The target was a DUF2249 domain-containing protein from Campylobacterota.

Target sequence: MKRELLDARRMEHPEPLEKAIAILRELERGQYLYMLHRKEPVPLLALAKEHRLNHLSRCSEEGVWHILITPDNSADLEKLLDPELDRALVAAESLS

Starting minibinder sequence: NKNEKEFEEKRKKLYELLKEIYGDRLSDEEIEEILERIVKIVRENASPSGRVKLLEAYYEYLKR

The two are predicted to dock like this:
């Protein structure tokens, strides 16, 4: 599956929700949103539930929220979860 | 109607919470802009019957 990453950890309200919705509107079945956030995004998860989208949220040991959402109801989101992604992105940014 | 009246009550509560959070850093106009962006999201993405719940979800999200 193709990952559409949204790192919202430094965004102010309401940009995280605005950006996530923009991505979700363009998602196709081979794709999923992978969002990183400082807080549990309750409004986004409520929207996913209302629209019956397959979703998973998990808080890492570092307190970073990982949120996966897809229109593909057959996807195993637990297998797509990458607990170390927040650290990997910090390392990549330091090289730019 | 009842849904619109309840929506306006929740919108007012959300505005008051935004003023509590941002009132010492942002102008009333800036806070109203944030509120209007949230309201726009809610109206565009939730069914008429789901809009009150979504606004409540945003309130709880901010409150935490």
């Amino acid at each position: 599956m193709k990952r559409e990453l949204l790192d919202a950890r430094r965004m102010e309200h309401p940009e995280p929700l605005e950006k996530a919705i923009a991505i979700l509107r363009e998602l196709e079945r081979g794709q999923y949103l992978y969002m990183l956030h400082r807080k549990e995004p309750v409004p986004l998860l409520a929207l996913a539930k209302e629209h019956r989208l397959n979703h998973l949220s998990r808080c890492s040991e570092e307190g970073v929220w990982h949120i996966l959402i897809t229109p593909d109801n057959s996807a195993d989101l637990e297998k797509l979860l990458d607990p170390e992604l927040d650290r990997a992105l910090v390392a990549a940014e330091s090289l730019s | 109607n009842k849904n619109e009246k309840e929506f306006e009550e929740k919108r007012k509560k959300l505005y008051e919470l935004l003023k509590e959070i941002y009132g010492d850093r942002l102008s009333d106009e800036e806070i109203e802009e944030i509120l209007e962006r949230i309201v726009k999201i809610v109206r565009e993405n939730a069914s008429p019957s789901g809009r009150v719940k979504l606004l409540e979800a945003y309130y709880e999200y901010l409150k935490r």

All structures and binding outcomes here were predicted by computation, and none was measured.

The first variant carried R37F. In the starting design, R37 on binder helix 2 lay against target P14 and formed a salt bridge with target E18. The variant was predicted to bind far more weakly. It could not be placed on the target with confidence, so its contacts were unknown, but losing the charge pair was a plausible cause.

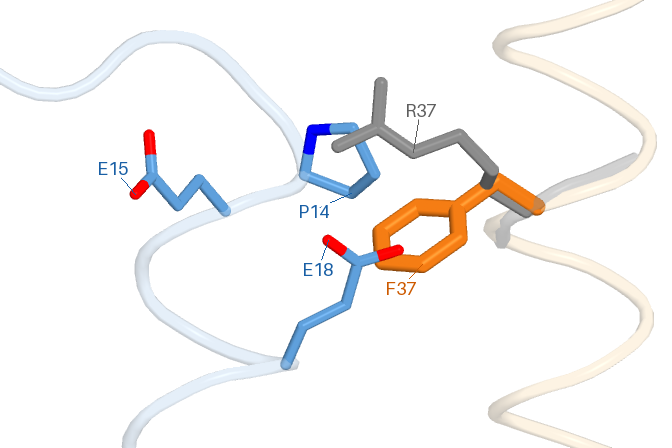
R37F laid onto the earlier design's pose, with the old side chain in gray, the new one in orange and target P14, E15 and E18 in blue. Here and below, any dashes link polar atoms that lie close in one sampled model; only those that persist from model to model count as bonds in the text.

R37K replaced the same arginine, the partner of target P14 and E18, with another positive residue. Predicted affinity decreased sharply. Lysine still touched P14 but made no salt bridge, which suggested that pairing with E18 depended on arginine's reach and broad guanidinium group as well as its charge.

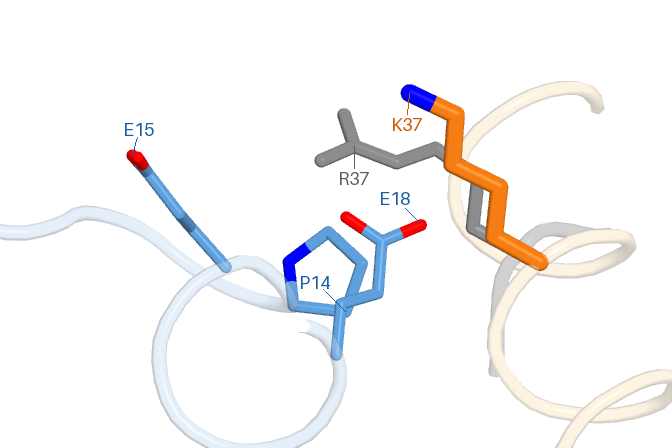
R37K beside target P14, E15 and E18.

On binder helix 3, L54F changed a leucine that rested on target P43 and L47. The substitution was predicted to be harmless but no improvement, and the starting design remained the running best. Phenylalanine covered the same residues, so this nonpolar patch apparently had room for a ring without rewarding it.

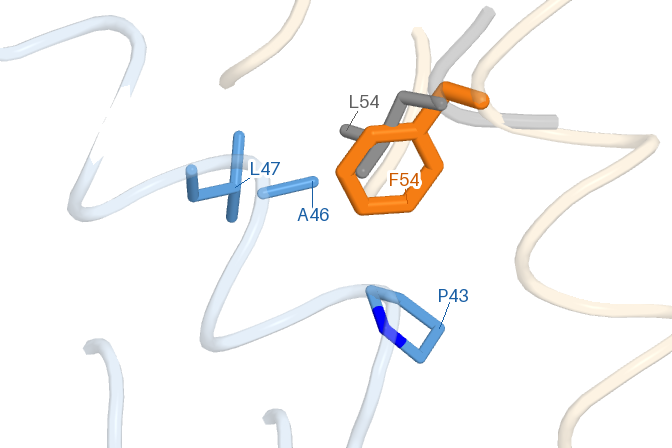
L54F with target P43, A46 and L47.

L17K altered the binder's own L17, a helix 1 residue with no consistent target contact. This variant was predicted to bind more tightly and became the running best. The lysine made no steady contact either, although binder Y58 now packed against target H13. Any benefit was probably indirect, and the contacts did not show how it arose.

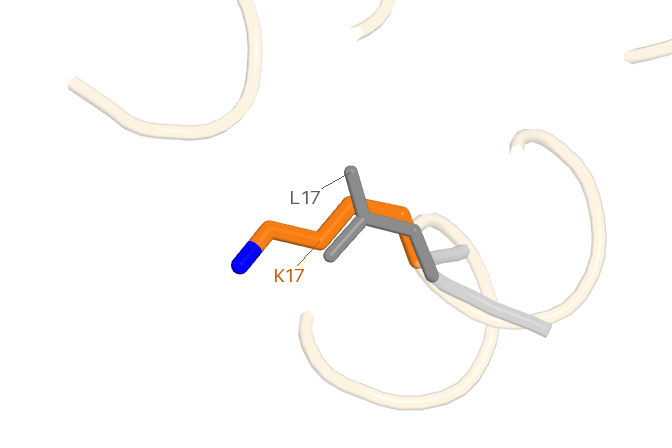
L17K on the binder, with no target residue near enough to be drawn.

With L17K in place, L62Y swapped out a helix 3 leucine that leaned on target H13. It was computed to be strongly unfavorable. The tyrosine hydrogen-bonded to the H13 backbone, but binder Y58 and Y61 lost their hydrogen bonds to target H13 and H37, respectively, and binder N45 came off target L47. Accommodating the ring may have disturbed more than the new bond repaid.

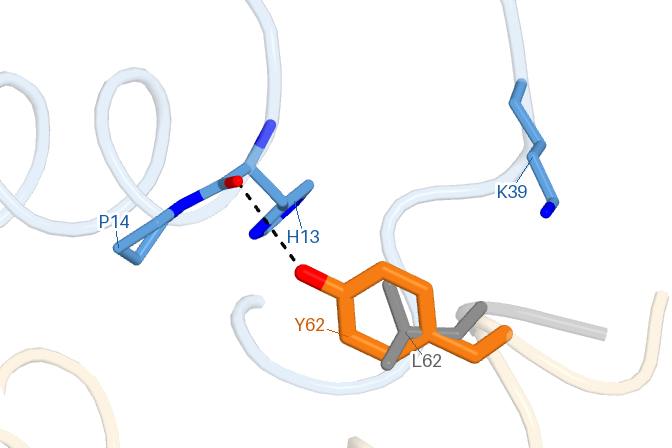
L62Y near target H13, P14 and K39.

R64K changed the binder's C-terminal residue, which packed against target E40 and formed a salt bridge with it. Predicted affinity was essentially unchanged, and the substitution was not kept. Lysine only grazed target K39, and binder L54 lost touch with target P43. The terminal salt bridge therefore seemed to be worth little, as is common for charge pairs at mobile chain ends.

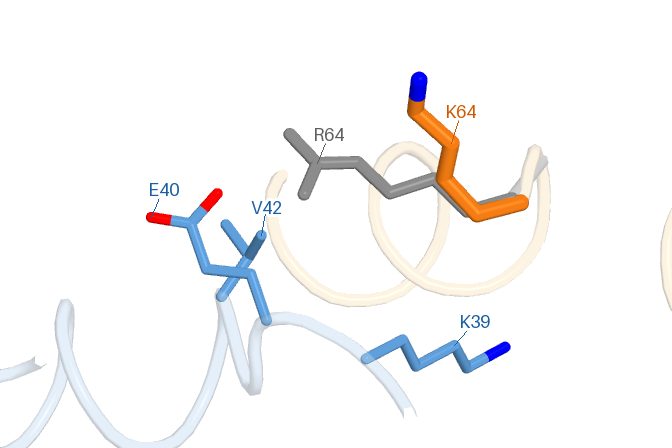
R64K alongside target K39, E40 and V42.

Y58W replaced a helix 3 tyrosine that hydrogen-bonded to target H13 and packed against target H13, L17 and P43. Predicted affinity increased, making L17K+Y58W the running best. Tryptophan gave up H13 and covered target P14, L17 and P43, while target L17 gained contact with binder Y61 and lost it with binder I41. The larger ring probably suited this proline and leucine surface well enough to outweigh the lost hydrogen bond.

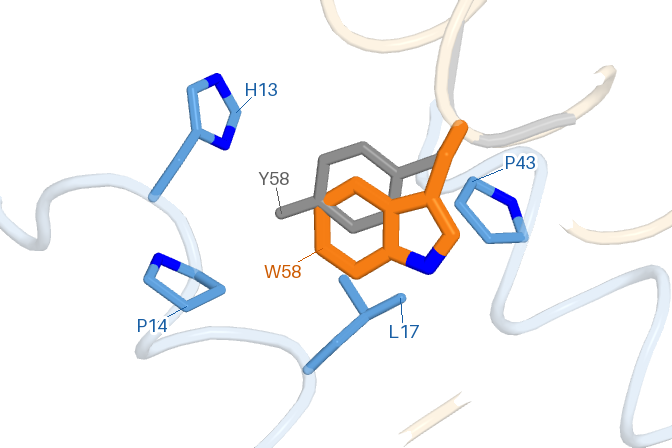
Y58W among target H13, P14, L17 and P43.

I38V removed one carbon from a binder helix 2 side chain that sat against target P14. The variant was predicted to bind more weakly than the running best. Valine hardly reached the proline, and a new hydrogen bond from binder Y61 to target H13 did not compensate. Isoleucine's extra length was likely needed for close packing.

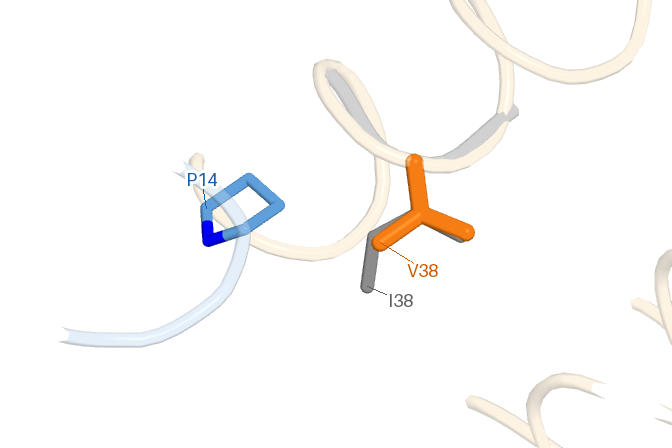
I38V and target P14.

L62M put methionine in place of the binder leucine contacting target H13. This was predicted to be harmful. Methionine still packed against H13, and binder Y61 gained a hydrogen bond to that histidine, so the contacts did not explain the result. Taken with L62Y, it hinted that leucine's compact, branched shape fitted better than a longer side chain.

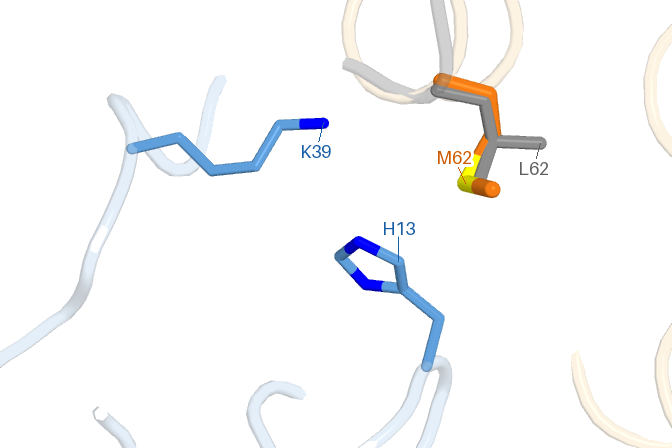
L62M next to target H13 and K39.

In the loop after binder helix 2, A46Y replaced an alanine that only brushed target L47 and E50. A large decrease in predicted affinity followed. Tyrosine packed against both residues and hydrogen-bonded to the L47 backbone, but binder S47 lost its hydrogen bonds to target E50, and binder L54 lost target L47. The added bulk probably pushed the loop out of position.

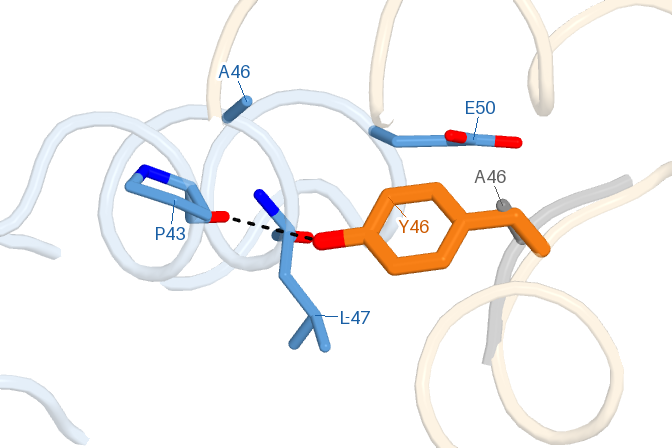
A46Y with target P43, A46, L47 and E50.

E44W exchanged the binder helix 2 glutamate that formed a salt bridge with target R25. The substitution was computed to be unfavorable. Tryptophan can stack against arginine, but here it made only glancing contact with R25, so the charge pair was apparently lost with little in return.

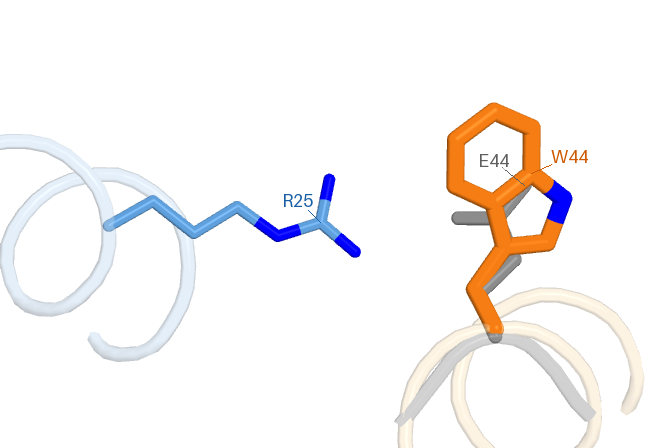
E44W and target R25.

I41K placed lysine at a binder helix 2 position where isoleucine packed against target E18. Predicted affinity decreased. Lysine lay along target E18 and I21 without forming a salt bridge. Although binder Y61 gained a hydrogen bond to target H13, binder E44 lost its salt bridge to target R25, binder N45 left target I21, and binder S47 lost a hydrogen bond to target E50. The new charge may have unsettled this whole stretch.

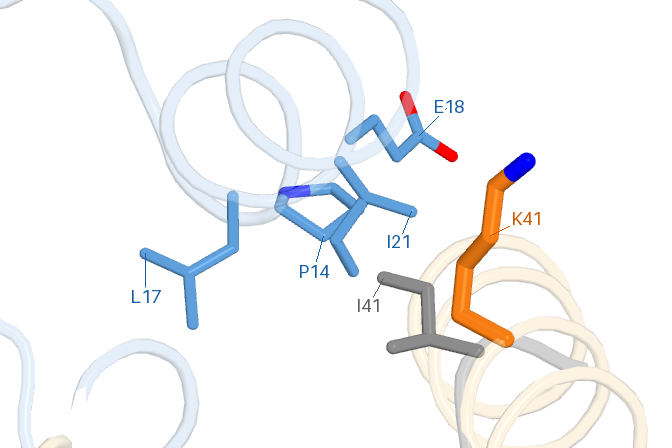
I41K amid target P14, L17, E18 and I21.

R64Q changed the binder's terminal arginine, which in the running best now only skimmed target K39. It was predicted to be helpful and was carried forward with L17K+Y58W. Glutamine packed against target K39 and E40, hydrogen-bonded to K39 through its own backbone, and also bonded to the E40 backbone. Binder Y61 lost its backbone hydrogen bond to K39. A neutral amide probably settled beside that target lysine more easily than arginine or lysine could.

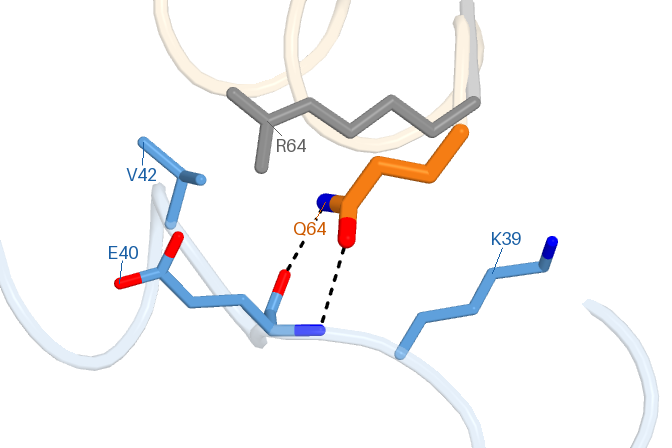
R64Q beside target K39, E40 and V42.

L54V shortened the binder leucine lying on target P43 and L47. The variant was predicted to bind about as tightly as the running best, which stayed in place. Valine kept only the L47 contact, and binder K53 came close to the like-charged target K49. Together with L54F, this suggested a position tolerant of nonpolar side chains of different sizes.

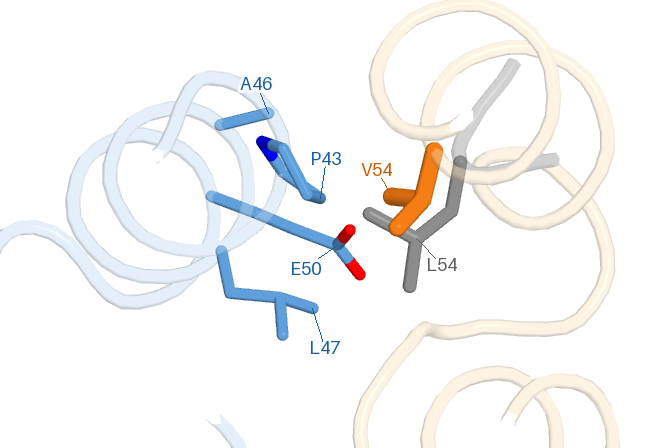
L54V near target P43, A46, L47 and E50.

A57I enlarged a binder helix 3 alanine that touched target V42 and P43. The variant was predicted to bind more weakly. Isoleucine kept both contacts, while binder R37 and I41 gained packing on target E18 and I21, respectively, and binder Y61 regained its backbone bond to target K39. However, Y61 stopped packing against target H37 and E40, and binder Y22 lost a hydrogen bond to target E12. The larger residue may have acted as a wedge that shifted the binder.

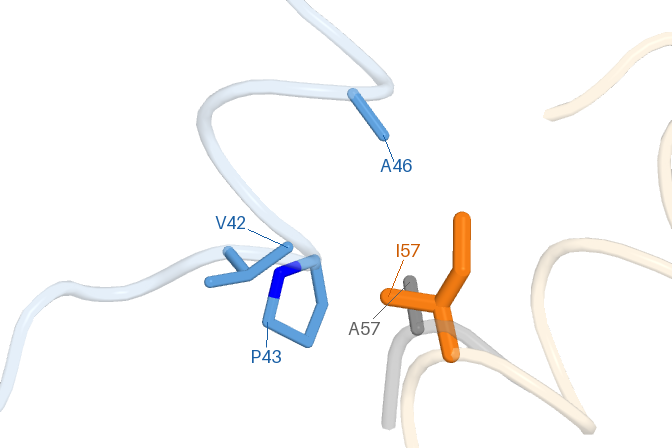
A57I with target V42, P43 and A46.

R37Y substituted tyrosine for the binder arginine that lay on target P14 and paired with target E18. It was predicted to be very harmful. Tyrosine packed against both and hydrogen-bonded to E18, and binder Y22 gained contact with target H13. A neutral hydrogen bond apparently could not stand in for the salt bridge, which no replacement at this position was seen to make.

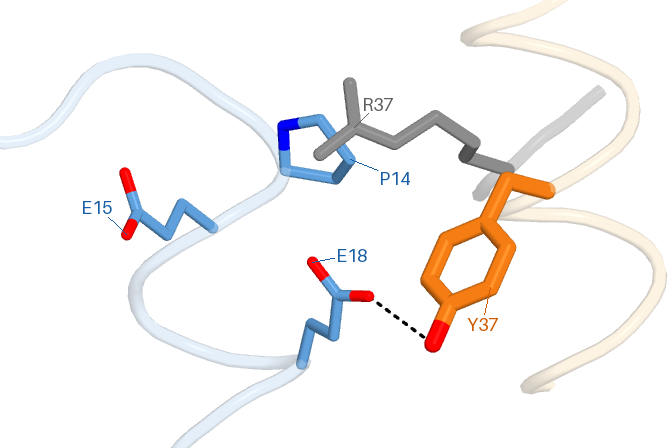
R37Y alongside target P14, E15 and E18.

The best design overall was L17K+Y58W+R64Q. It had a confidently modelled interface and was predicted to bind far more tightly than the start.

Final sequence: NKNEKEFEEKRKKLYEKLKEIYGDRLSDEEIEEILERIVKIVRENASPSGRVKLLEAWYEYLKQ

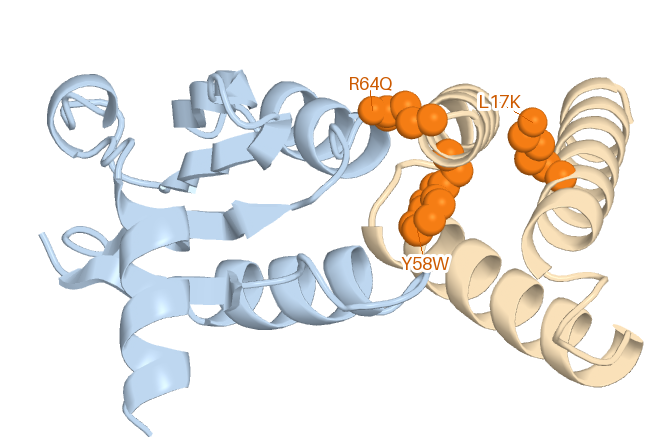
The whole final complex, with the target in pale blue, the binder in pale orange and the side chains that differ from the start as orange spheres.

Overall, the predictions favored a binder that covered the target's nonpolar P14, L17 and P43 and paired with the charges nearby. On binder helix 2, that meant arginine at 37 for target E18, glutamate at 44 for target R25, and isoleucine at 38 and 41. On helix 3, it meant tryptophan at 58, a small alanine at 57 and leucine at 62, while 54 accepted each nonpolar residue tried. Neutral glutamine was preferred at 64, and lysine at binder position 17, outside the interface. Binder Y22, N45, S47 and Y61 also contacted the target but were never substituted, so their preferences remained untested.

The predictions disfavored giving up either helix 2 salt bridge, shortening the side chain at 38, placing a positive charge at 41, and putting larger or longer residues at 46, 57 or 62. At 46 and 62 in particular, a new hydrogen bond did not make up for the contacts that neighboring residues lost.